Target, a CARD domain-containing protein from Unionidae: MADRLPSNTVRKLVNHWGTITQNLQLNDIVGFMISDGTFTKEELAKIKRLPTSRGTEEFLYLLTKKPSRVFNSFLEALRNSNYNDIADIFDESMGLEDNGDDRQAHVFLSEQHHKMYYLQQENEMLRDEIEILMNRFRLVEEGAGKEASAIITTDMAHLARENEELKEEVRELRKKLETSSRKSKSCFLL

Starting design, a 64-residue minibinder: SLTPERKFYMELLRQIIEIMLPAAKRKGVSDKDLARIRRDVKRAKNPQQRLALAFELLEMIEAQ

Predicted complex (target, then binder):
């Protein structure tokens, strides 16, 4: 299927990357755009573990790799969530704004991917090393080691609760989409 | 300079070191060494530097 984003859509995304990442709160739109197979569980988990602006960058990068129907869901979510000014960036009636080339957009996306990859590797290294530190500390100082572990667990529990709230929103929206799809399929099959 | 992830780890490592410092004193690490660790934690510019200090403090504790 030749459902990849048009080159001009990718260029507009890249040209307005900063504006979008600074002004879009993903939590406002995630509820409107979840459908089966649009993002994997791993992709959603990665986005949700990131701070808001970095999560938005990861989301936009992944969006450039998704079929056009996912991008159309994104546009619809933007309009349903009062992000019309962002959605208007991609309006075809504004077609005179095509002022970049495809190679520059590809270079930018590659640089964003590398940046996100190295930051993810840094975070994983820090997490792994802190775990090593804490395991060794518990061996030599049981009481204080348990206290420090409790602090880490509490901070991780806060992040886990935020992730669970987003997962519940995803499930509710999938239920709404499944109910709408089931009604169509049930009428057809009946 | 400091991303939200780096700010998170800077604060997490500060809290961990604050727990380790009294434990180090109980184990016999000198007040001079503890004061140096406190100074260097405040001067650290990134989480990697604070992590290195935490491991240094741990090694002092292990050496007793």
């Amino acid at each position: 299927m030749a459902d990849r984003l048009p080159s001009n859509t990718v260029r507009k995304l890249v040209n307005h990357w900063g504006t979008i990442t600074q002004n879009l709160q993903l939590n406002d739109i995630v509820g409107f755009m979840i459908s089966d197979g649009t993002f994997t569980k791993e992709e959603l988990a990665k986005i949700k573990r990131l701070p808001t602006s970095r999560g938005t960058e990861e989301f936009l990068y992944l969006l450039t790799k998704k079929p056009s129907r996912v991008f159309n869901s994104f546009l619809e979510a933007l309009r349903n969530s009062n992000y019309n000014d962002i959605a208007d960036i991609f309006d075809e009636s504004m077609g005179l704004e095509d002022n970049g080339d495809d190679r520059q957009a590809h270079v930018f996306l590659s640089e964003q991917h590398h940046k996100m990859y190295y930051l993810q590797q840094e975070n994983e290294m820090l997490r792994d090393e802190i775990e090593i530190l804490m395991n060794r500390f518990r061996l030599v100082e049981e009481g204080a080691g348990k206290e420090a572990s409790a602090i880490i667990t509490t901070d991780m529990a806060h992040l886990a609760r935020e992730n669970e709230e987003l997962k519940e929103e995803v499930r509710e929206l999938r239920k709404k989409l499944e109910t709408s799809s089931r009604k169509s399929k049930s009428c057809f099959l009946l | 300079s400091l991303t939200p992830e780096r700010k998170f780890y800077m604060e997490l490592l500060r809290q961990i070191i604050e727990i380790m410092l009294p434990a180090a004193k109980r184990k016999g690490v000198s007040d001079k060494d503890l004061a140096r660790i406190r100074r260097d934690v405040k001067r650290a510019k990134n989480p990697q530097q604070r992590l290195a200090l935490a491991f240094e403090l741990l090694e002092m504790i292990e050496a007793q």

The site is a mostly helical surface of the target, with hydrophobic Leu126, Ile130, Leu133, Phe137 and Ile152 bordered by charged Glu122, Arg136, Glu141 and Asp155. The binder meets it with helices 1 and 3. All structures and binding outcomes here come from computation, not experiment.

## Variant 1: Ile19 to Val

Binder Ile19, in helix 1, lies against target Ala144, Glu147, Ala148 and Ile151. With Val, predicted affinity is about the same, and the starting design stays. The shorter side chain loses only Ile151, a contact that appears dispensable.

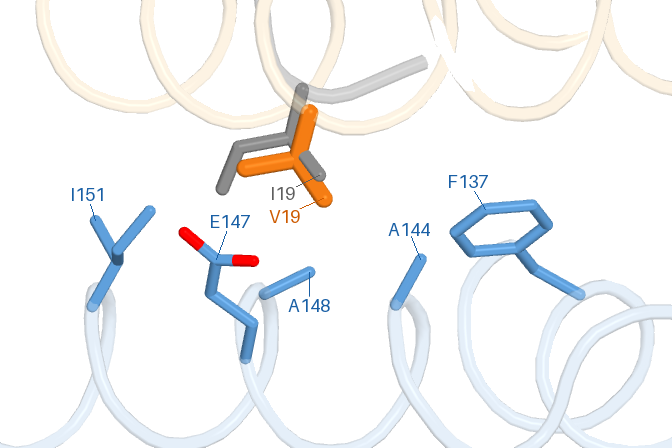
Ile19 to Val near target Ala144, Ala148 and Ile151, with the old side chain gray, the new one orange and target residues blue. Dashes in these pictures mark polar contacts in a single prediction; a bond that most other predictions lack is treated as absent in the text.

## Variant 2: Tyr9 to Ala, Ala54 to Leu

Binder Tyr9 (helix 1) touches target Leu126 and Ile130, while binder Ala54 (helix 3) meets target Leu133. Predicted affinity is far lower, and the pair is dropped. No reliable pose emerges. Removing the ring, crowding Leu133, or both could be responsible.

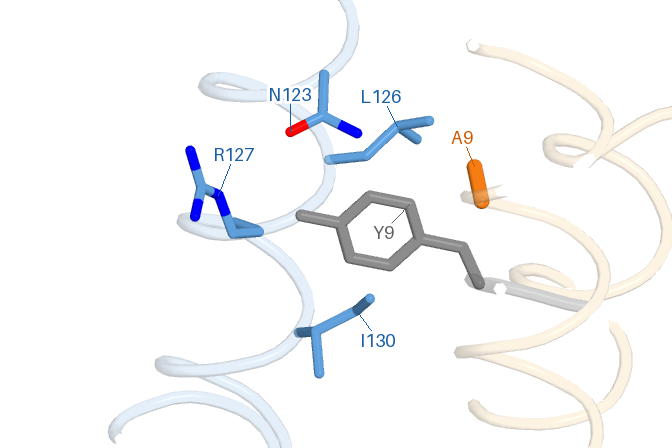
Tyr9 to Ala near target Leu126 and Ile130.

## Variant 3: Glu59 to Trp

Binder Glu59, in helix 3, only grazes target Arg136. Predicted affinity holds steady, and the mutation is not kept. Trp also makes little contact, so this position probably lies too far out for bulk to help.

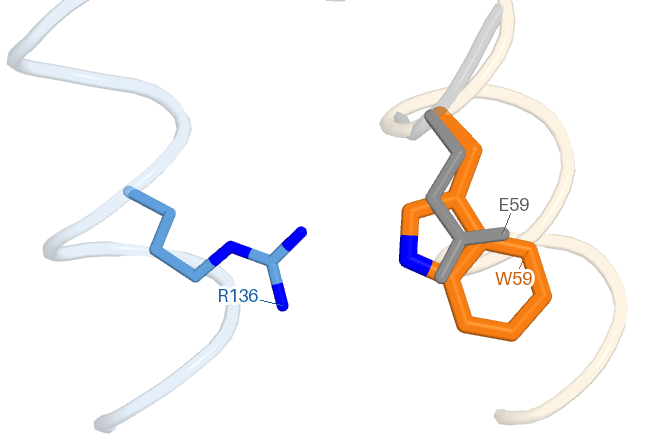
Glu59 to Trp near target Arg136.

## Variant 4: Glu62 to Gly

Near the end of helix 3, binder Glu62 forms a salt bridge with target Arg136. Gly leaves predicted affinity essentially unchanged and is set aside. The bridge disappears, as does binder Ile61's contact with target Phe137. An exposed ion pair may add little because water competes for both charges.

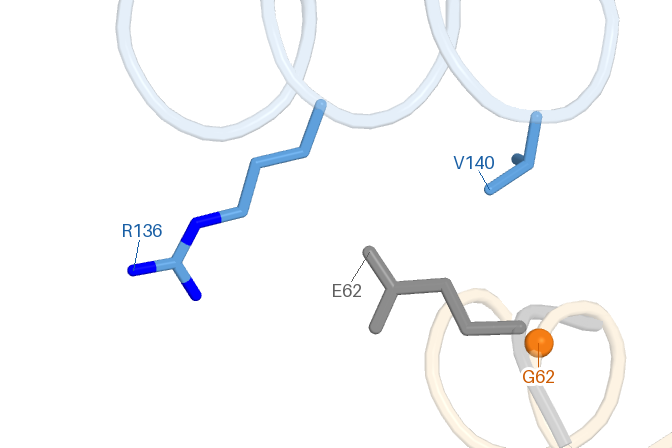
Glu62 to Gly near target Arg136 and Val140.

## Variant 5: Gln15 to Lys, Ile61 to Met

Binder Gln15 (helix 1) rests on target Ile151, and binder Ile61 (helix 3) on target Phe137 and Val140. Predicted affinity is higher, making this the best design so far, with both mutations carried forward.

Lys15 keeps Ile151 and adds a salt bridge to target Asp155, while Met61 retains its predecessor's partners. Binder Ile19 also picks up Phe137, and binder Lys27 packs against Val140. Charge pairing and a more flexible hydrophobic side chain could each help, but their shares cannot be separated.

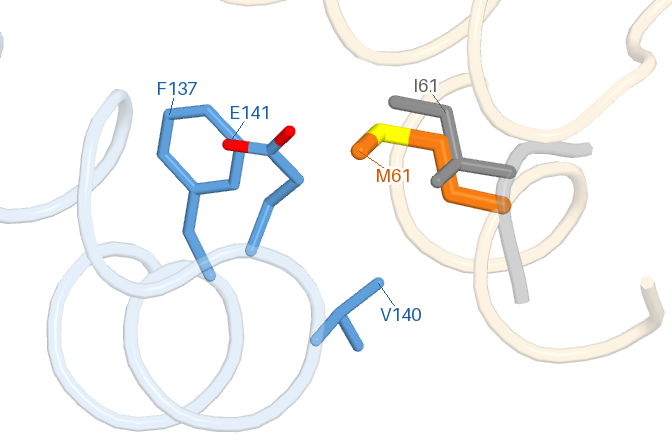
Ile61 to Met near target Phe137, Val140 and Glu141.

## Variant 6: Tyr9 to Leu

Binder Tyr9 spans target Leu126 and Ile130. Leu gives lower predicted affinity and is discarded. It touches only Leu126, and binder Glu5 loses its salt bridge to target Arg54. Hydrophobic character alone does not seem sufficient at position 9.

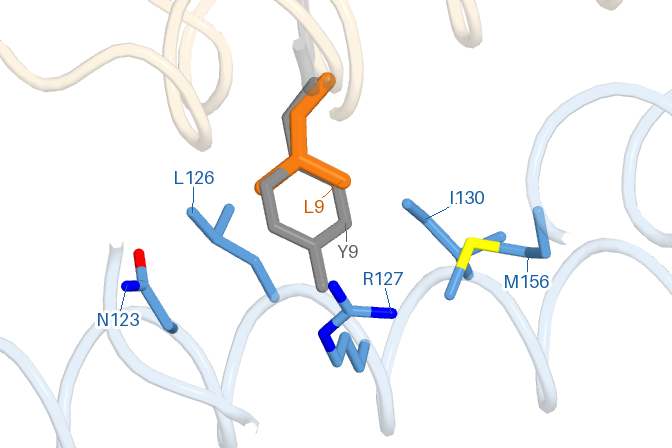
Tyr9 to Leu near target Leu126, Ile130 and Met156.

## Variant 7: Ile19 to Val

In the best design so far, binder Ile19 touches target Phe137 alongside its original partners. Predicted affinity is again similar with Val, so Ile stays. Target Ile151 drops out of reach, and binder Ile16 loses target Met134, apparently at little cost.

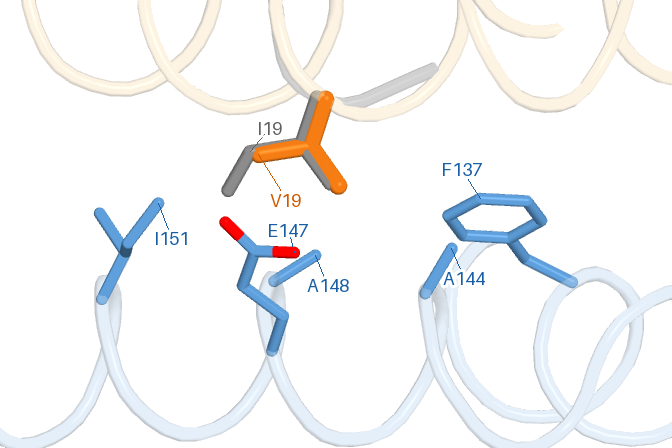
Ile19 to Val near target Phe137, Ala148 and Ile151.

## Variant 8: Arg6 to Gln, Tyr9 to Phe

In helix 1, binder Arg6 forms a salt bridge with target Glu122, and binder Tyr9 covers target Leu126 and Ile130. Predicted affinity hardly moves, and neither mutation is kept. Gln6 hydrogen-bonds to Glu122, perhaps standing in for the bridge. Phe9 preserves the ring's contacts and adds target Arg127.

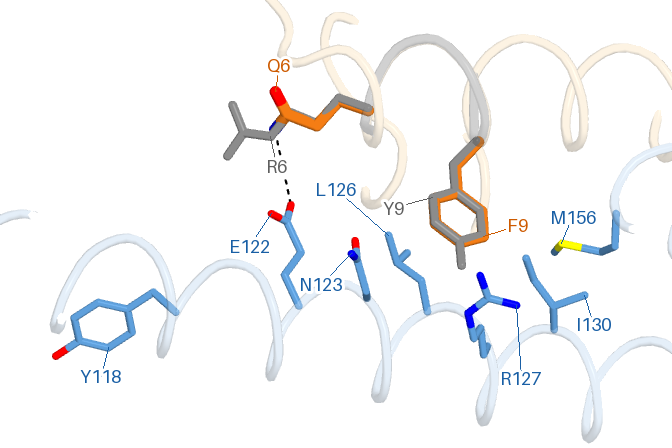
Arg6 to Gln and Tyr9 to Phe near target Glu122, Leu126 and Ile130.

## Variant 9: Ala23 to Val

Binder Ala23, in helix 1, sits against target Phe137 and Glu141. Predicted affinity is lower with Val, so Ala remains. Val has the same partners, but binder Phe55 loses target Arg136 and binder Glu62 loses target Val140. A branched side chain may be too bulky for this close approach.

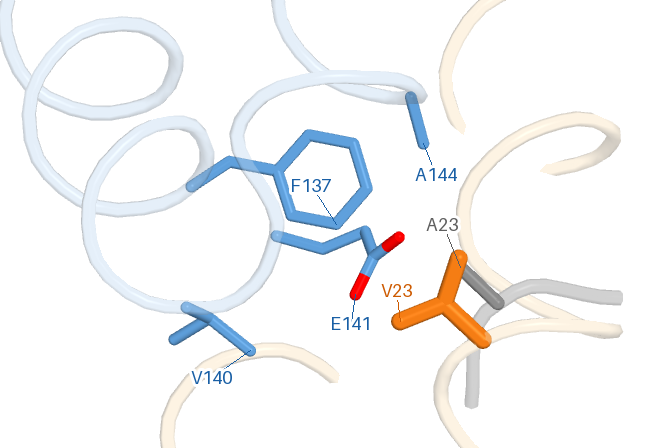
Ala23 to Val near target Phe137 and Glu141.

## Variant 10: Tyr9 to Phe

This mutation alone removes the hydroxyl from binder Tyr9, which lies on target Leu126 and Ile130. Predicted affinity is comparable, and the best design so far stands. Phe keeps both contacts and reaches target Arg127, suggesting the hydroxyl contributes little.

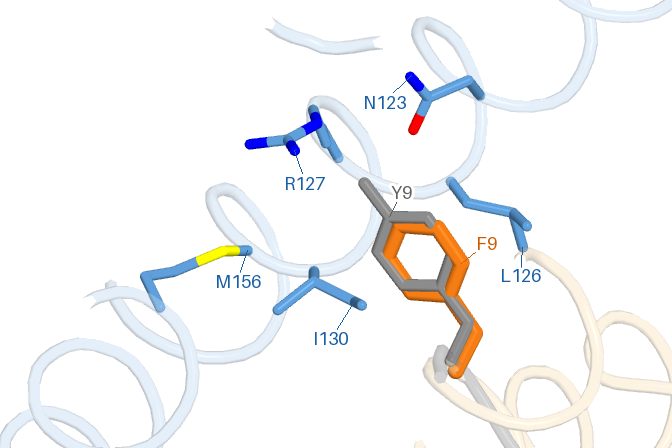
Tyr9 to Phe near target Leu126, Arg127 and Ile130.

## Variant 11: Arg26 to Met, Ala54 to Gln

Binder Arg26 (helix 1) pairs with target Glu141, and binder Ala54 touches target Leu133. The variant has lower predicted affinity and is not adopted. Met26 makes no lasting target contact, while Gln54 puts a larger, polar group against Leu133. Either the lost salt bridge or that mismatch could explain the drop.

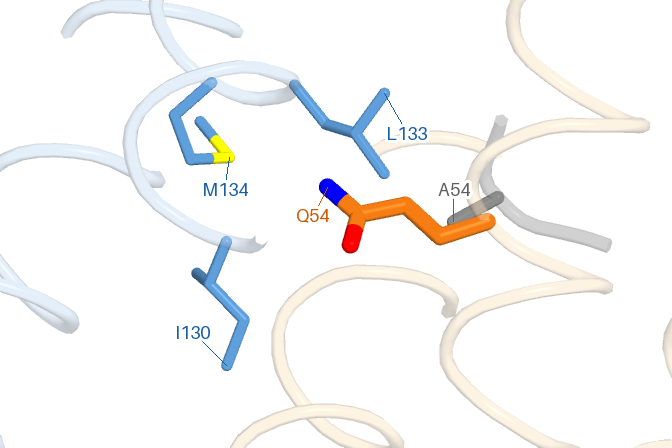
Ala54 to Gln near target Ile130, Leu133 and Met134.

## Variant 12: Gln48 to His, Phe55 to Leu

In helix 3, binder Gln48 hydrogen-bonds to target Glu122, and binder Phe55 covers target Glu129, Ile132, Leu133 and Arg136. Predicted affinity stays level, and both are left behind. His48 keeps the hydrogen bond and packs against Glu122 and target Leu126, whereas Leu55 retains only Leu133. The gain and loss may cancel, or both may be minor.

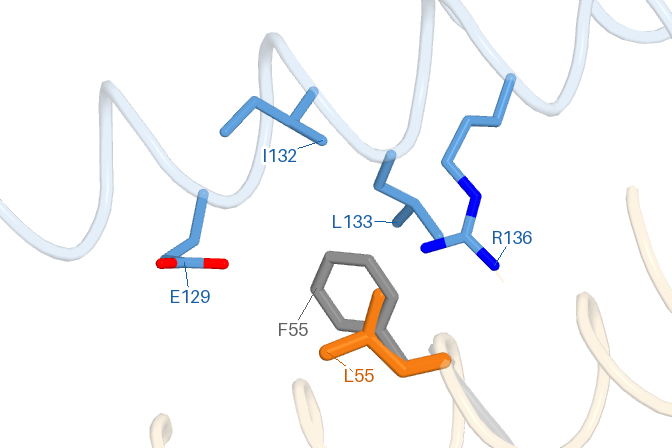
Phe55 to Leu near target Glu129, Ile132, Leu133 and Arg136.

## Variant 13: Lys27 to Phe, Gln48 to His

Binder Lys27 (helix 1) touches target Val140 and Glu141 and hydrogen-bonds to the Val140 backbone; binder Gln48 bonds to target Glu122. Predicted affinity is lower, so neither mutation is retained.

Phe27 meets Val140 and target Ala144 but cannot supply the side-chain hydrogen bond, and binder Phe8 loses target Asp155, Met156 and Leu159. His48 makes the same contacts as in variant 12, which makes Phe27 the likelier cause, though it is not tested alone.

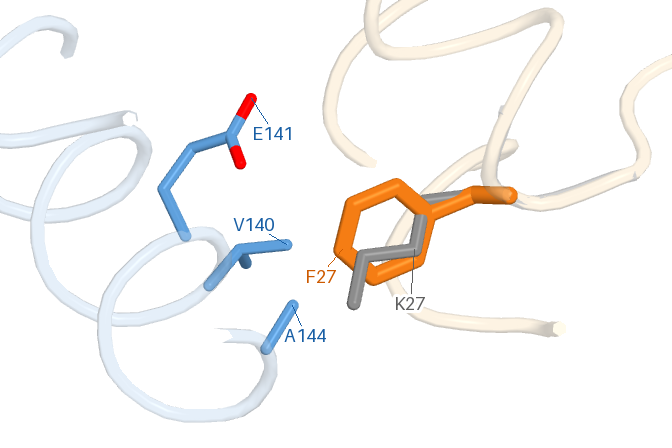
Lys27 to Phe near target Val140, Glu141 and Ala144, with the old binder laid onto the new pose.

## Variant 14: Tyr9 to Gln

Binder Tyr9's ring, against target Leu126 and Ile130, gives way to an amide. Predicted affinity is higher, and Gln9 joins the best design so far.

Gln touches only Leu126, but binder Leu12 and Ile16 now reach Ile130, and binder Phe8 gains target His158. Binder Glu5 loses target Pro51 and Arg54. Helix 1 may settle more favorably, yet Leu9 also gives up Ile130 and the Arg54 bridge with the opposite outcome, so contacts do not fully explain this.

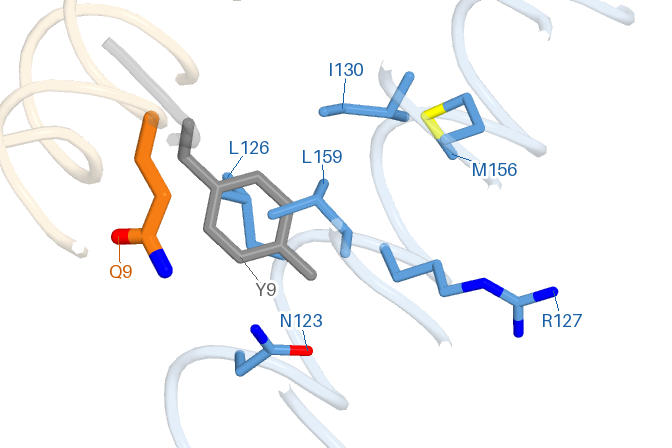
Tyr9 to Gln near target Asn123, Leu126 and Ile130.

## Variant 15: Glu5 to Gln

Binder Glu5, early in helix 1, now just brushes target Glu162. With Gln, predicted affinity is higher, and the mutation is kept. Gln5 rests against target Leu119 and hydrogen-bonds to its backbone. The amide can donate a hydrogen bond where a carboxylate cannot, and probably also relieves repulsion from Glu162.

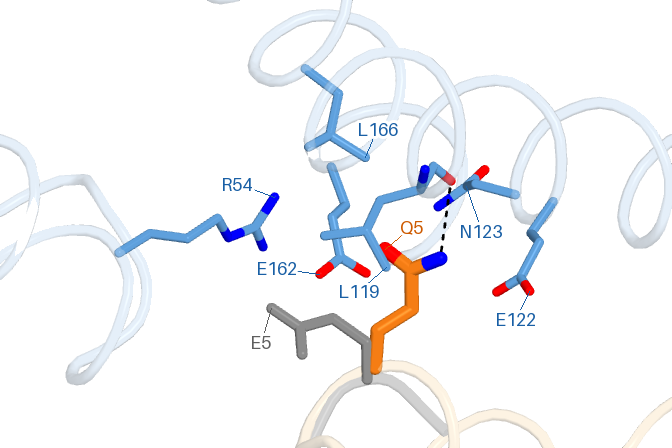
Glu5 to Gln near target Leu119, Glu122 and Glu162, with the old binder laid onto the new pose.

## The resulting design

The best design overall is variant 15: SLTPQRKFQMELLRKIIEIMLPAAKRKGVSDKDLARIRRDVKRAKNPQQRLALAFELLEMMEAQ

It carries Gln5, Gln9, Lys15 and Met61. Its modelled interface is confident, and its predicted affinity is far higher than the starting design's.

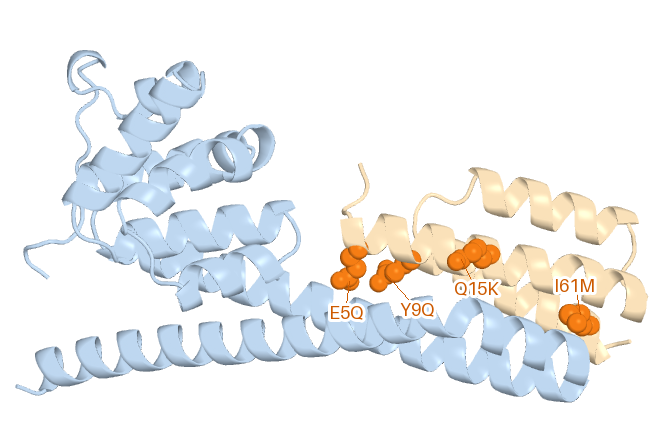
The final complex, with the target pale blue, the binder pale orange and side chains that differ from the start as orange spheres.

## What this target wants

The predictions favor a hydrophobic center. Binder Leu12, Leu13 and Ile16 gather around target Ile130, while binder Met20 and Leu58 cover target Leu133 and Phe137, although none of these binder positions is varied. Ala suits binder position 23, and probably 54, where larger residues appear only in paired mutations with lower predicted affinity.

Around that center, the predictions favor Gln at binder positions 5 and 9, and Lys15, facing target Asp155, together with Met61. Binder Arg26 and Lys27 seem worth keeping near target Glu141 and Val140. Binder positions 19, 59 and 62 tolerate the changes tried.

The predictions argue against Leu at binder position 9, Val at 23, an acid at 5 once Gln9 is present and, less certainly, hydrophobic replacements at 26 and 27.